# Nanobody substitutions at a helical site on FAM136A

A tyrosine on one helix of the target, Protein FAM136A from Steinernema carpocapsae, marks the site where the starting nanobody's N-terminus and its CDR1 and CDR3 binding loops converge. All structures and outcomes here are computed predictions, untested by experiment.

Target sequence: MPHDKNVHLSVTRDMEETQQRVKDAVDGLIDDLDKNSLRNMQKEMFICSSKCCEDKTNTRESIEKCVDYCNSGMKKAQNVLENELSMLQNDLSRCAMKCYDDARGQMQSGSSKKDELAITKGLDKCTAECANIHIALLPGIKARFLSNKF

Starting nanobody: QVQLQESGGGLVQAGDSLRLSCAASGRFLSYFVLGWFRQAPGKEREFVAASGRSNIYADSVKGRFTISRNNAKNTVYLQMNSLKPEDTAVYYCVAKFAILFYFSRSSDAYNYWGQGTQVTVSS

In silico complex, binder last:
């Protein structure tokens, strides 16, 4: 994917590190599910579809319905994964927004430059804890995904 | 609490350019991804662009629209070139806390929304 170097988001190194940890963990889950499940499901989908064409007495419409059925497992798997990742994103967002709300409240009550730095470090620490908690949920997401009958 | 105010919308002809601006206010703005969604009449809200760790664009606007951000003024811009009638919509400035760069294309990911500015592109 192309990256636009003209875009700059000024956050602390700790926050950049947290963002990268979340990205790497989710990428790892997706790659693991691909290698250990989705590729084999795609192979089985093709085998299933080829069997739809074996009986010469079937109509064209019947073959199309058979192939659609063969594809349904992959569609369901994609939907399950998308739902799991959306729920994870929403939960992580709620956790991080609580960190932000607390930091914002502290700023309003006493805001010297030294206080602002301390508050920012607290915000970064709180969001890192959110990330740790949600990264720890990924094995459960994997288990739920693999427990589905597609 | 992040507040977002759009400006720069209007009526233009196909092929024209237009620049939208969004002034952001609030604490910790550098921790927020700023971006744009649009909604045409009778359609769902559609992702346009986001300015975060890198710029992200919808396929339909890539190469024609450019998002940029002035951190000193807490303002995000959307430069829209080669406008088409299909670009006609209400354009919304949006903000999300930056921990969630993934899935930035989903409207559910954005915590704060502006009131919108109308862009109309006549043929």
């Amino acid at each position: 994917m192309p990256h636009d170097k003209n875009v700059h988001l000024s956050v602390t190194r700790d926050m950049e590190e947290t963002q990268q940890r979340v990205k790497d963990a989710v990428d790892g889950l997706i790659d693991d599910l691909d290698k250990n499940s989705l590729r084999n499901m795609q192979k089985e989908m093709f085998i299933c579809s080829s069997k739809c064409c074996e009986d010469k007495t079937n109509t064209r419409e019947s073959i199309e319905k058979c192939v659609d059925y063969c594809n349904s497992g992959m569609k369901k798997a994609q939907n399950v994964l998308e739902n799991e990742l959306s729920m994870l994103q929403n939960d992580l967002s709620r956790c991080a927004m609580k960190c932000y709300d607390d930091a914002r409240g502290q700023m309003q009550s006493g805001s010297s430059k030294k206080d602002e730095l301390a508050i920012t470090k607290g915000l970064d620490k709180c969001t890192a804890e959110c990330a740790n908690i949600h990264i720890a949920l990924l094995p459960g997401i994997k288990a739920r995904f693999l427990s589905n009958k597609f | 609490q992040v507040q977002l105010q759009e400006s720069g919308g209007g009526l233009v002809q196909a092929g024209d350019s237009l620049r939208l601006s969004c002034a952001a206010s609030g604490r910790f703005l550098s921790y927020f991804v700023l971006g744009w969604f649009r909604q045409a009449p009778g359609k769902e809200r559609e992702f346009v662009a986001a300015s975060g760790r890198s710029n992200i664009y919808a396929d339909s606007v890539k190469g024609r629209f450019t998002i940029s951000r002035n951190n000193a003024k807490n303002t995000v811009y959307l430069q829209m070139n080669s406008l088409k009638p299909e670009d006609t919509a209400v354009y919304y400035c949006v903000a999300k806390f930056a921990i969630l760069f993934y899935f930035s294309r989903s409207s559910d990911a954005y915590n704060y929304w502006g009131q919108g500015t109308q862009v109309t592109v006549s043929s």

Numbering runs sequentially along each chain and follows no antibody scheme. Substitutions are always in the binder, and each design is made from, and compared with, the best so far, called the template.

## 1. Positions 32, 52 and 57

This design changes F to W at position 32 in CDR1, with G to L at position 52 and Y to D at position 57 in CDR2. Binder F32 rests against target Y100, G52 grazes target V7 and L9, and Y57 grazes target D4. In predicted binding, the variant falls far short of the template. It cannot be placed reliably, so no contacts explain the loss.

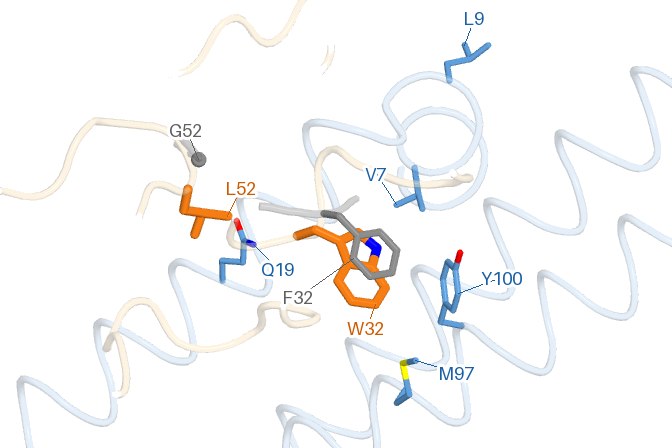
F to W at position 32 and G to L at position 52 near target V7, L9 and Y100, with old side chains gray, new ones orange and target residues blue. Each close-up shows one of several predicted models, with close polar atoms joined by dashes; some don't hold up in repeat predictions, and the text doesn't count them.

## 2. Positions 31, 97 and 102

The substitutions are Y to R at position 31 in CDR1, with F to I at position 97 and Y to R at position 102 in CDR3. Binder Y31 hydrogen-bonds to target D124, F97 lies against target M15, A96, Y100, L123 and T127, and Y102 hydrogen-bonds to target D27. Modelled in complex, the variant appears to bind far more strongly and becomes the template.

The pose shifts. Binder R31 and R102 form salt bridges with target D124 and E82 respectively, while I97 settles against target A96 and M97. Charge pairing plausibly helps, although no substitution can be credited alone.

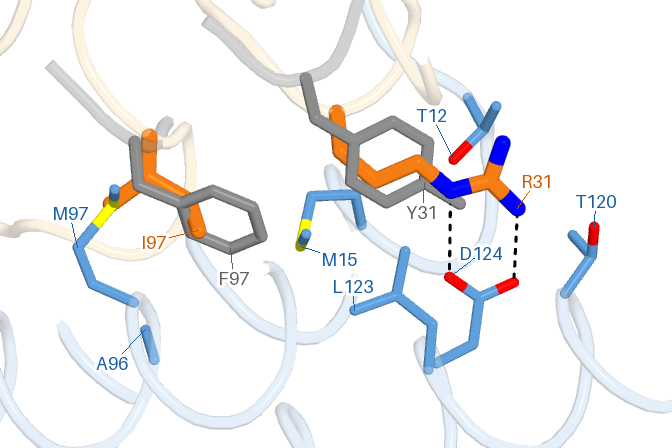
Y to R at position 31 and F to I at position 97, with target M15, A96, M97 and D124.

## 3. Positions 53, 99 and 101

R to S at position 53 in CDR2 accompanies I to L at position 99 and F to W at position 101 in CDR3. Binder R53 hydrogen-bonds to target Q20, I99 touches target L92, A96 and T127, and F101 covers a patch including target V22, V26 and L88. These substitutions make predicted binding weaker.

Binder S53 has no lasting contact, L99 meets target T18 and L92, and W101 only brushes target Q89. The larger ring may not fit the patch, but its effect is not isolated.

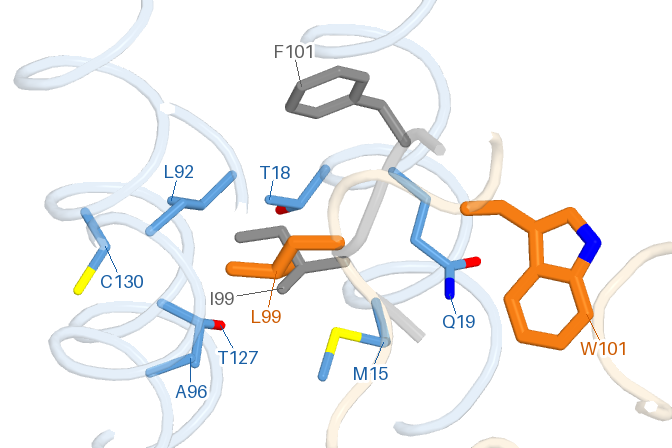
F to W at position 101 and I to L at position 99, with target T18, L92 and A96.

## 4. Positions 31, 33 and 97

R to Y at position 31 and I to F at position 97 restore starting residues, alongside V to T at position 33 in CDR1. Binder R31 pairs with target D124, I97 touches target A96 and M97, and V33 skims target V11. The variant's computed binding greatly underperforms the template's.

Binder Y31 offers target D124 a neutral hydrogen bond in place of the salt bridge, F97 adds target Y100, and T33 still skims target V11. Lost charge pairing is one possible cause, and retaining binder R102 does not prevent the decline.

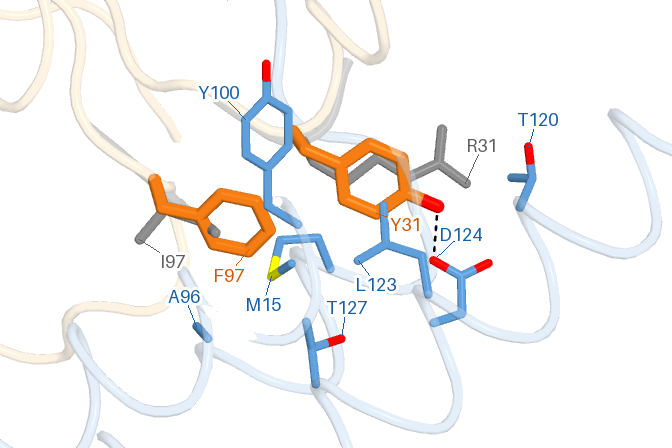
R to Y at position 31 and I to F at position 97, with target A96, Y100 and D124.

## 5. Positions 31, 99 and 100

This design combines R to W at position 31, I to F at position 99 and L to F at position 100. Binder R31 pairs with target D124, I99 sits against target L92 and A96, and L100 in CDR3 makes a backbone hydrogen bond to target Q19. The modelled variant seems a far weaker binder. No dependable pose emerges, so crowding by the aromatic rings is only a conjecture.

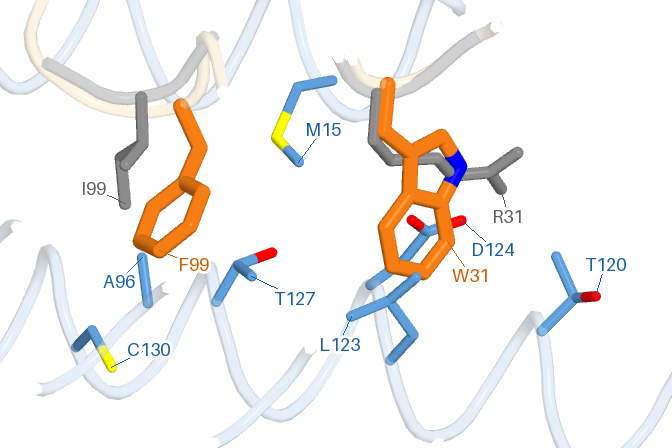
I to F at position 99 and R to W at position 31, laid onto the template's pose near target M15, A96 and D124.

## 6. Positions 31, 99 and 100 again

The same binder residues, facing target D124, L92 and Q19 respectively, now change from R to Y at position 31, I to L at position 99 and L to W at position 100. The combination makes expected binding much weaker.

Binder L99 and W100 gain nonpolar contacts, but Y31 cannot form the salt bridge, and neighbouring F101 loses target L88 and its backbone hydrogen bond to target Q89. The added packing apparently fails to offset these losses.

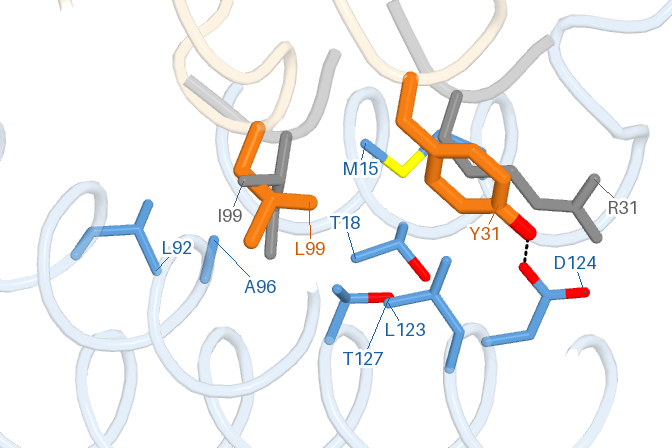
I to L at position 99 and R to Y at position 31, with target M15, L92 and D124.

## 7. Position 99

I to S at position 99 replaces the side chain lying against target L92, A96 and T127. Predicted binding trails the template's by a wide margin. Binder S99 makes only a backbone hydrogen bond to target Q19, and hydrogen bonds to target S10 and T12 are lost elsewhere. Serine is probably too small and polar for this largely hydrophobic surface.

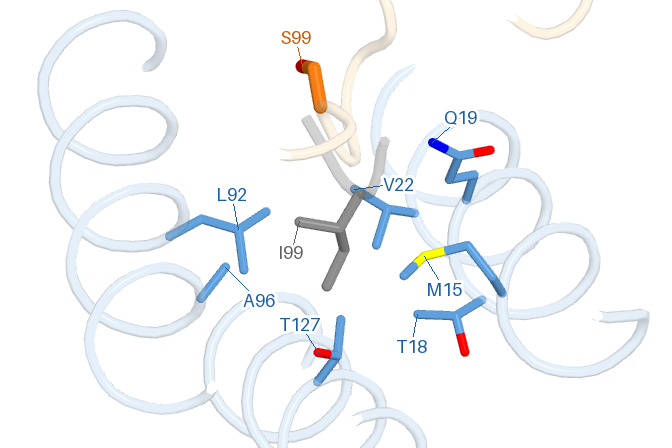
I to S at position 99, with target Q19, L92, A96 and T127.

## 8. Position 28

F to N at position 28 replaces a CDR1 ring nestled among target Y100, A103, M107, T120 and L123. In the model, the variant appears to bind far more weakly. Its placement is uncertain, but a small amide would be unlikely to reproduce the ring's hydrophobic packing.

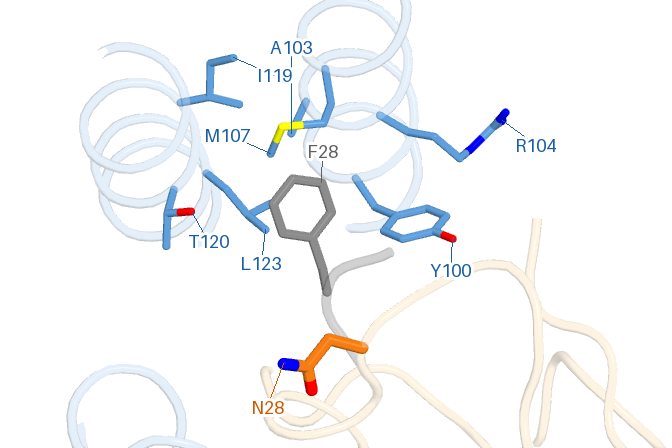
F to N at position 28, laid onto the template's pose near target Y100, M107 and L123.

## 9. Position 98

A to M at position 98 lengthens a CDR3 side chain that touches target V11. The substitution makes computed binding much weaker. There is no trustworthy pose to explain why, though methionine may lack room here.

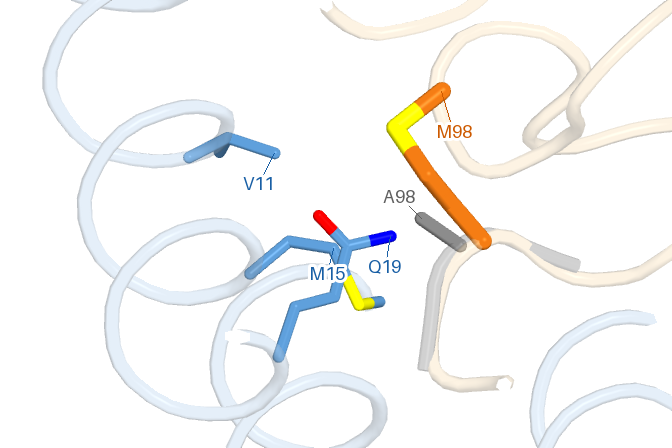
A to M at position 98, with target V11, M15 and Q19.

## 10. Position 27

R to W at position 27 alters a CDR1 residue that leans on target M107. The variant's predicted binding roughly parallels that of the template, which is retained. Binder W27 keeps that contact and adds target R104, suggesting that extra packing here brings little net benefit.

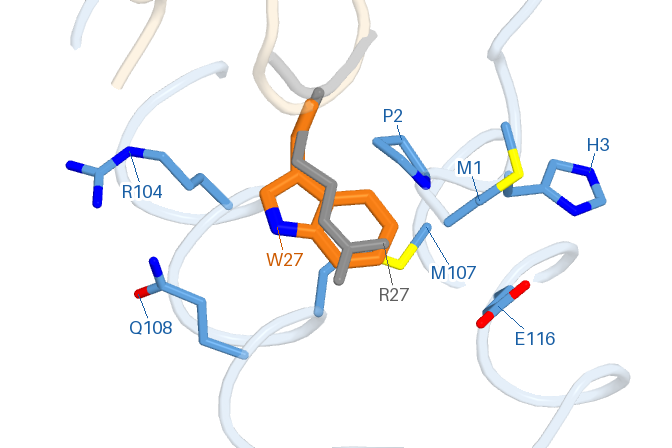
R to W at position 27, with target R104, M107 and E116.

## 11. Position 100

L to H at position 100 changes a residue whose contact is a backbone hydrogen bond to target Q19. Modelled with the target, the variant is seemingly a stronger binder and becomes the template. Binder H100 both hydrogen-bonds to target Q19 and lies against it, although F101 loses target L92. The polar imidazole ring probably suits the glutamine better than leucine does.

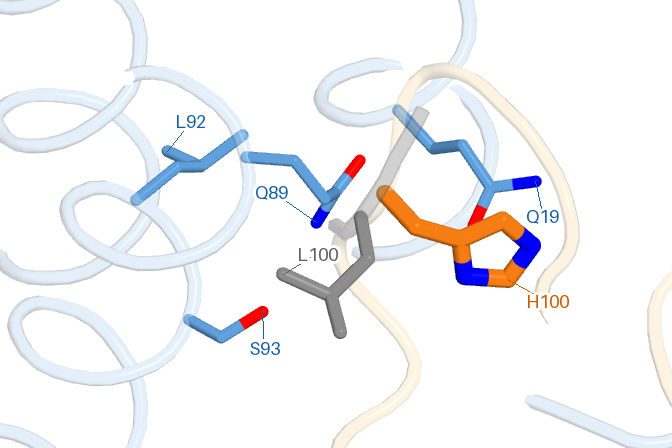
L to H at position 100, with target Q19, Q89, L92 and S93.

## 12. Position 32

F to L at position 32 removes a ring that touches target M97 and Y100. This makes predicted binding weaker. Binder L32 keeps target Y100, but both it and binder I97 lose target M97. Despite new contacts nearby, leucine seems to fill this space less well than phenylalanine.

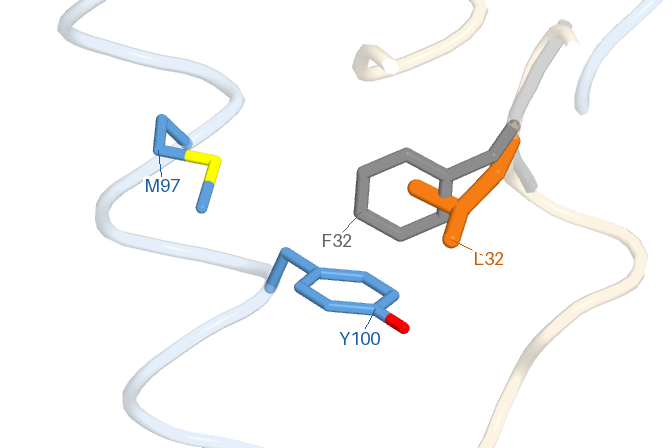
F to L at position 32, with target M97 and Y100.

## 13. Position 112

Y to N at position 112 replaces a CDR3 ring resting on target M97. The variant underperforms the template in computed binding. Binder N112 has no persistent target contact, probably because it is too short and polar to cover the methionine.

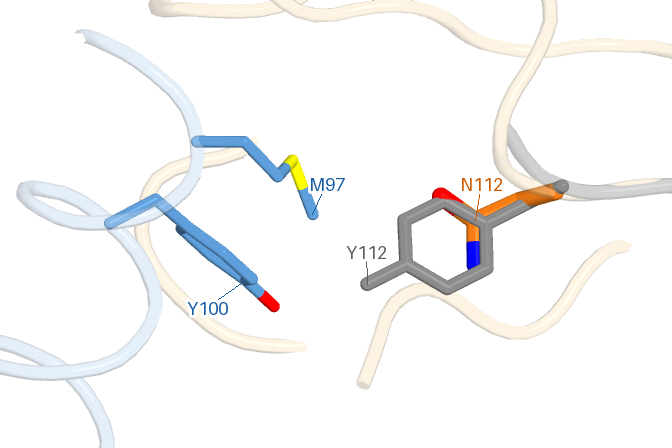
Y to N at position 112, with target M97 and Y100.

## 14. Position 99

I to N at position 99 alters a side chain that, in the current template, touches target M15, T18, Q19, L92 and A96. The modelled variant looks a much weaker binder. Binder N99 hydrogen-bonds to target Q89 but loses the packing. As with serine, a polar contact appears a poor exchange for hydrophobic burial.

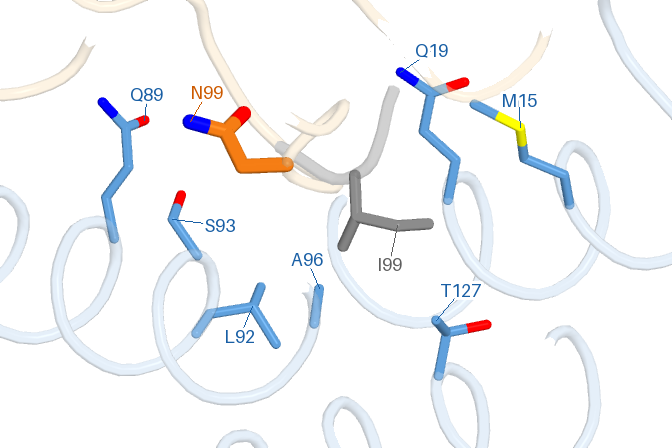
I to N at position 99, with target M15, Q89, L92 and A96.

## 15. Positions 27, 32 and 51

R to N at position 27 and F to L at position 32 join S to N at position 51 in CDR2. Binder R27 now forms a salt bridge with target E116, F32 touches target M97 and Y100, and S51 hydrogen-bonds to target S10. Together the substitutions make predicted binding far weaker.

Binder N27 trades the salt bridge for a backbone hydrogen bond to target Y100, L32 loses target M97, and N51 disengages. The drop exceeds that for L32 alone, suggesting that one or both of the other substitutions contribute.

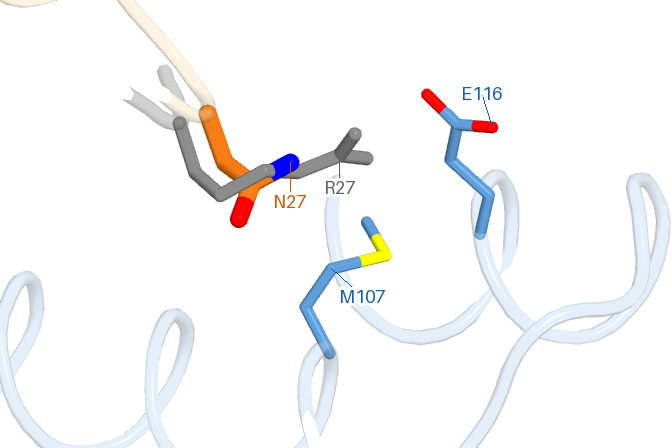
R to N at position 27, with target M107 and E116.

## The best design and what the predictions favor

Design 11 is the best overall, carrying Y to R at position 31, F to I at position 97, L to H at position 100 and Y to R at position 102. Its interface is modelled with confidence, and its predicted binding far exceeds the starting nanobody's.

Final sequence: QVQLQESGGGLVQAGDSLRLSCAASGRFLSRFVLGWFRQAPGKEREFVAASGRSNIYADSVKGRFTISRNNAKNTVYLQMNSLKPEDTAVYYCVAKIAIHFRFSRSSDAYNYWGQGTQVTVSS

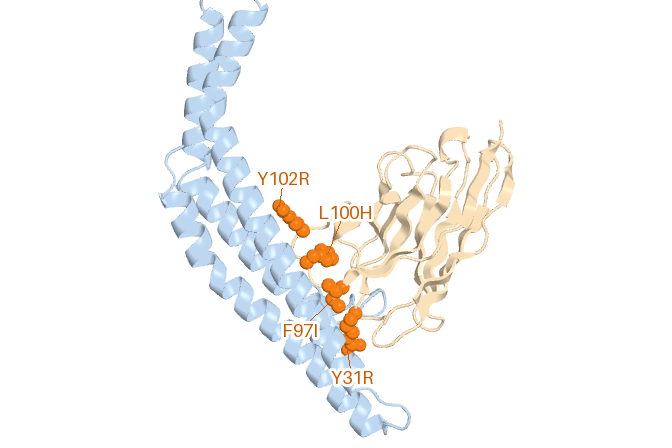
The whole final complex, with the target pale blue, the binder pale orange and side chains that differ from the start as orange spheres.

The predictions favor a hydrophobic core with charged partners around it. Single substitutions point most strongly to binder F28, an aromatic ring beside target Y100 and M107, and I99, an aliphatic side chain between target M15 and L92. They also support rings at binder positions 32 and 112 against target M97, a small residue at 98, and histidine at 100 facing target Q19.

Evidence for binder R31 and R102 opposite target D124 and E82, and for nonpolar I97 and F101, comes only from combined substitutions. Position 27 tolerates tryptophan as well as arginine. The predictions disfavor small polar residues at binder positions 28, 99 and 112, a long side chain at 98, and combinations that give up the salt bridge to target D124.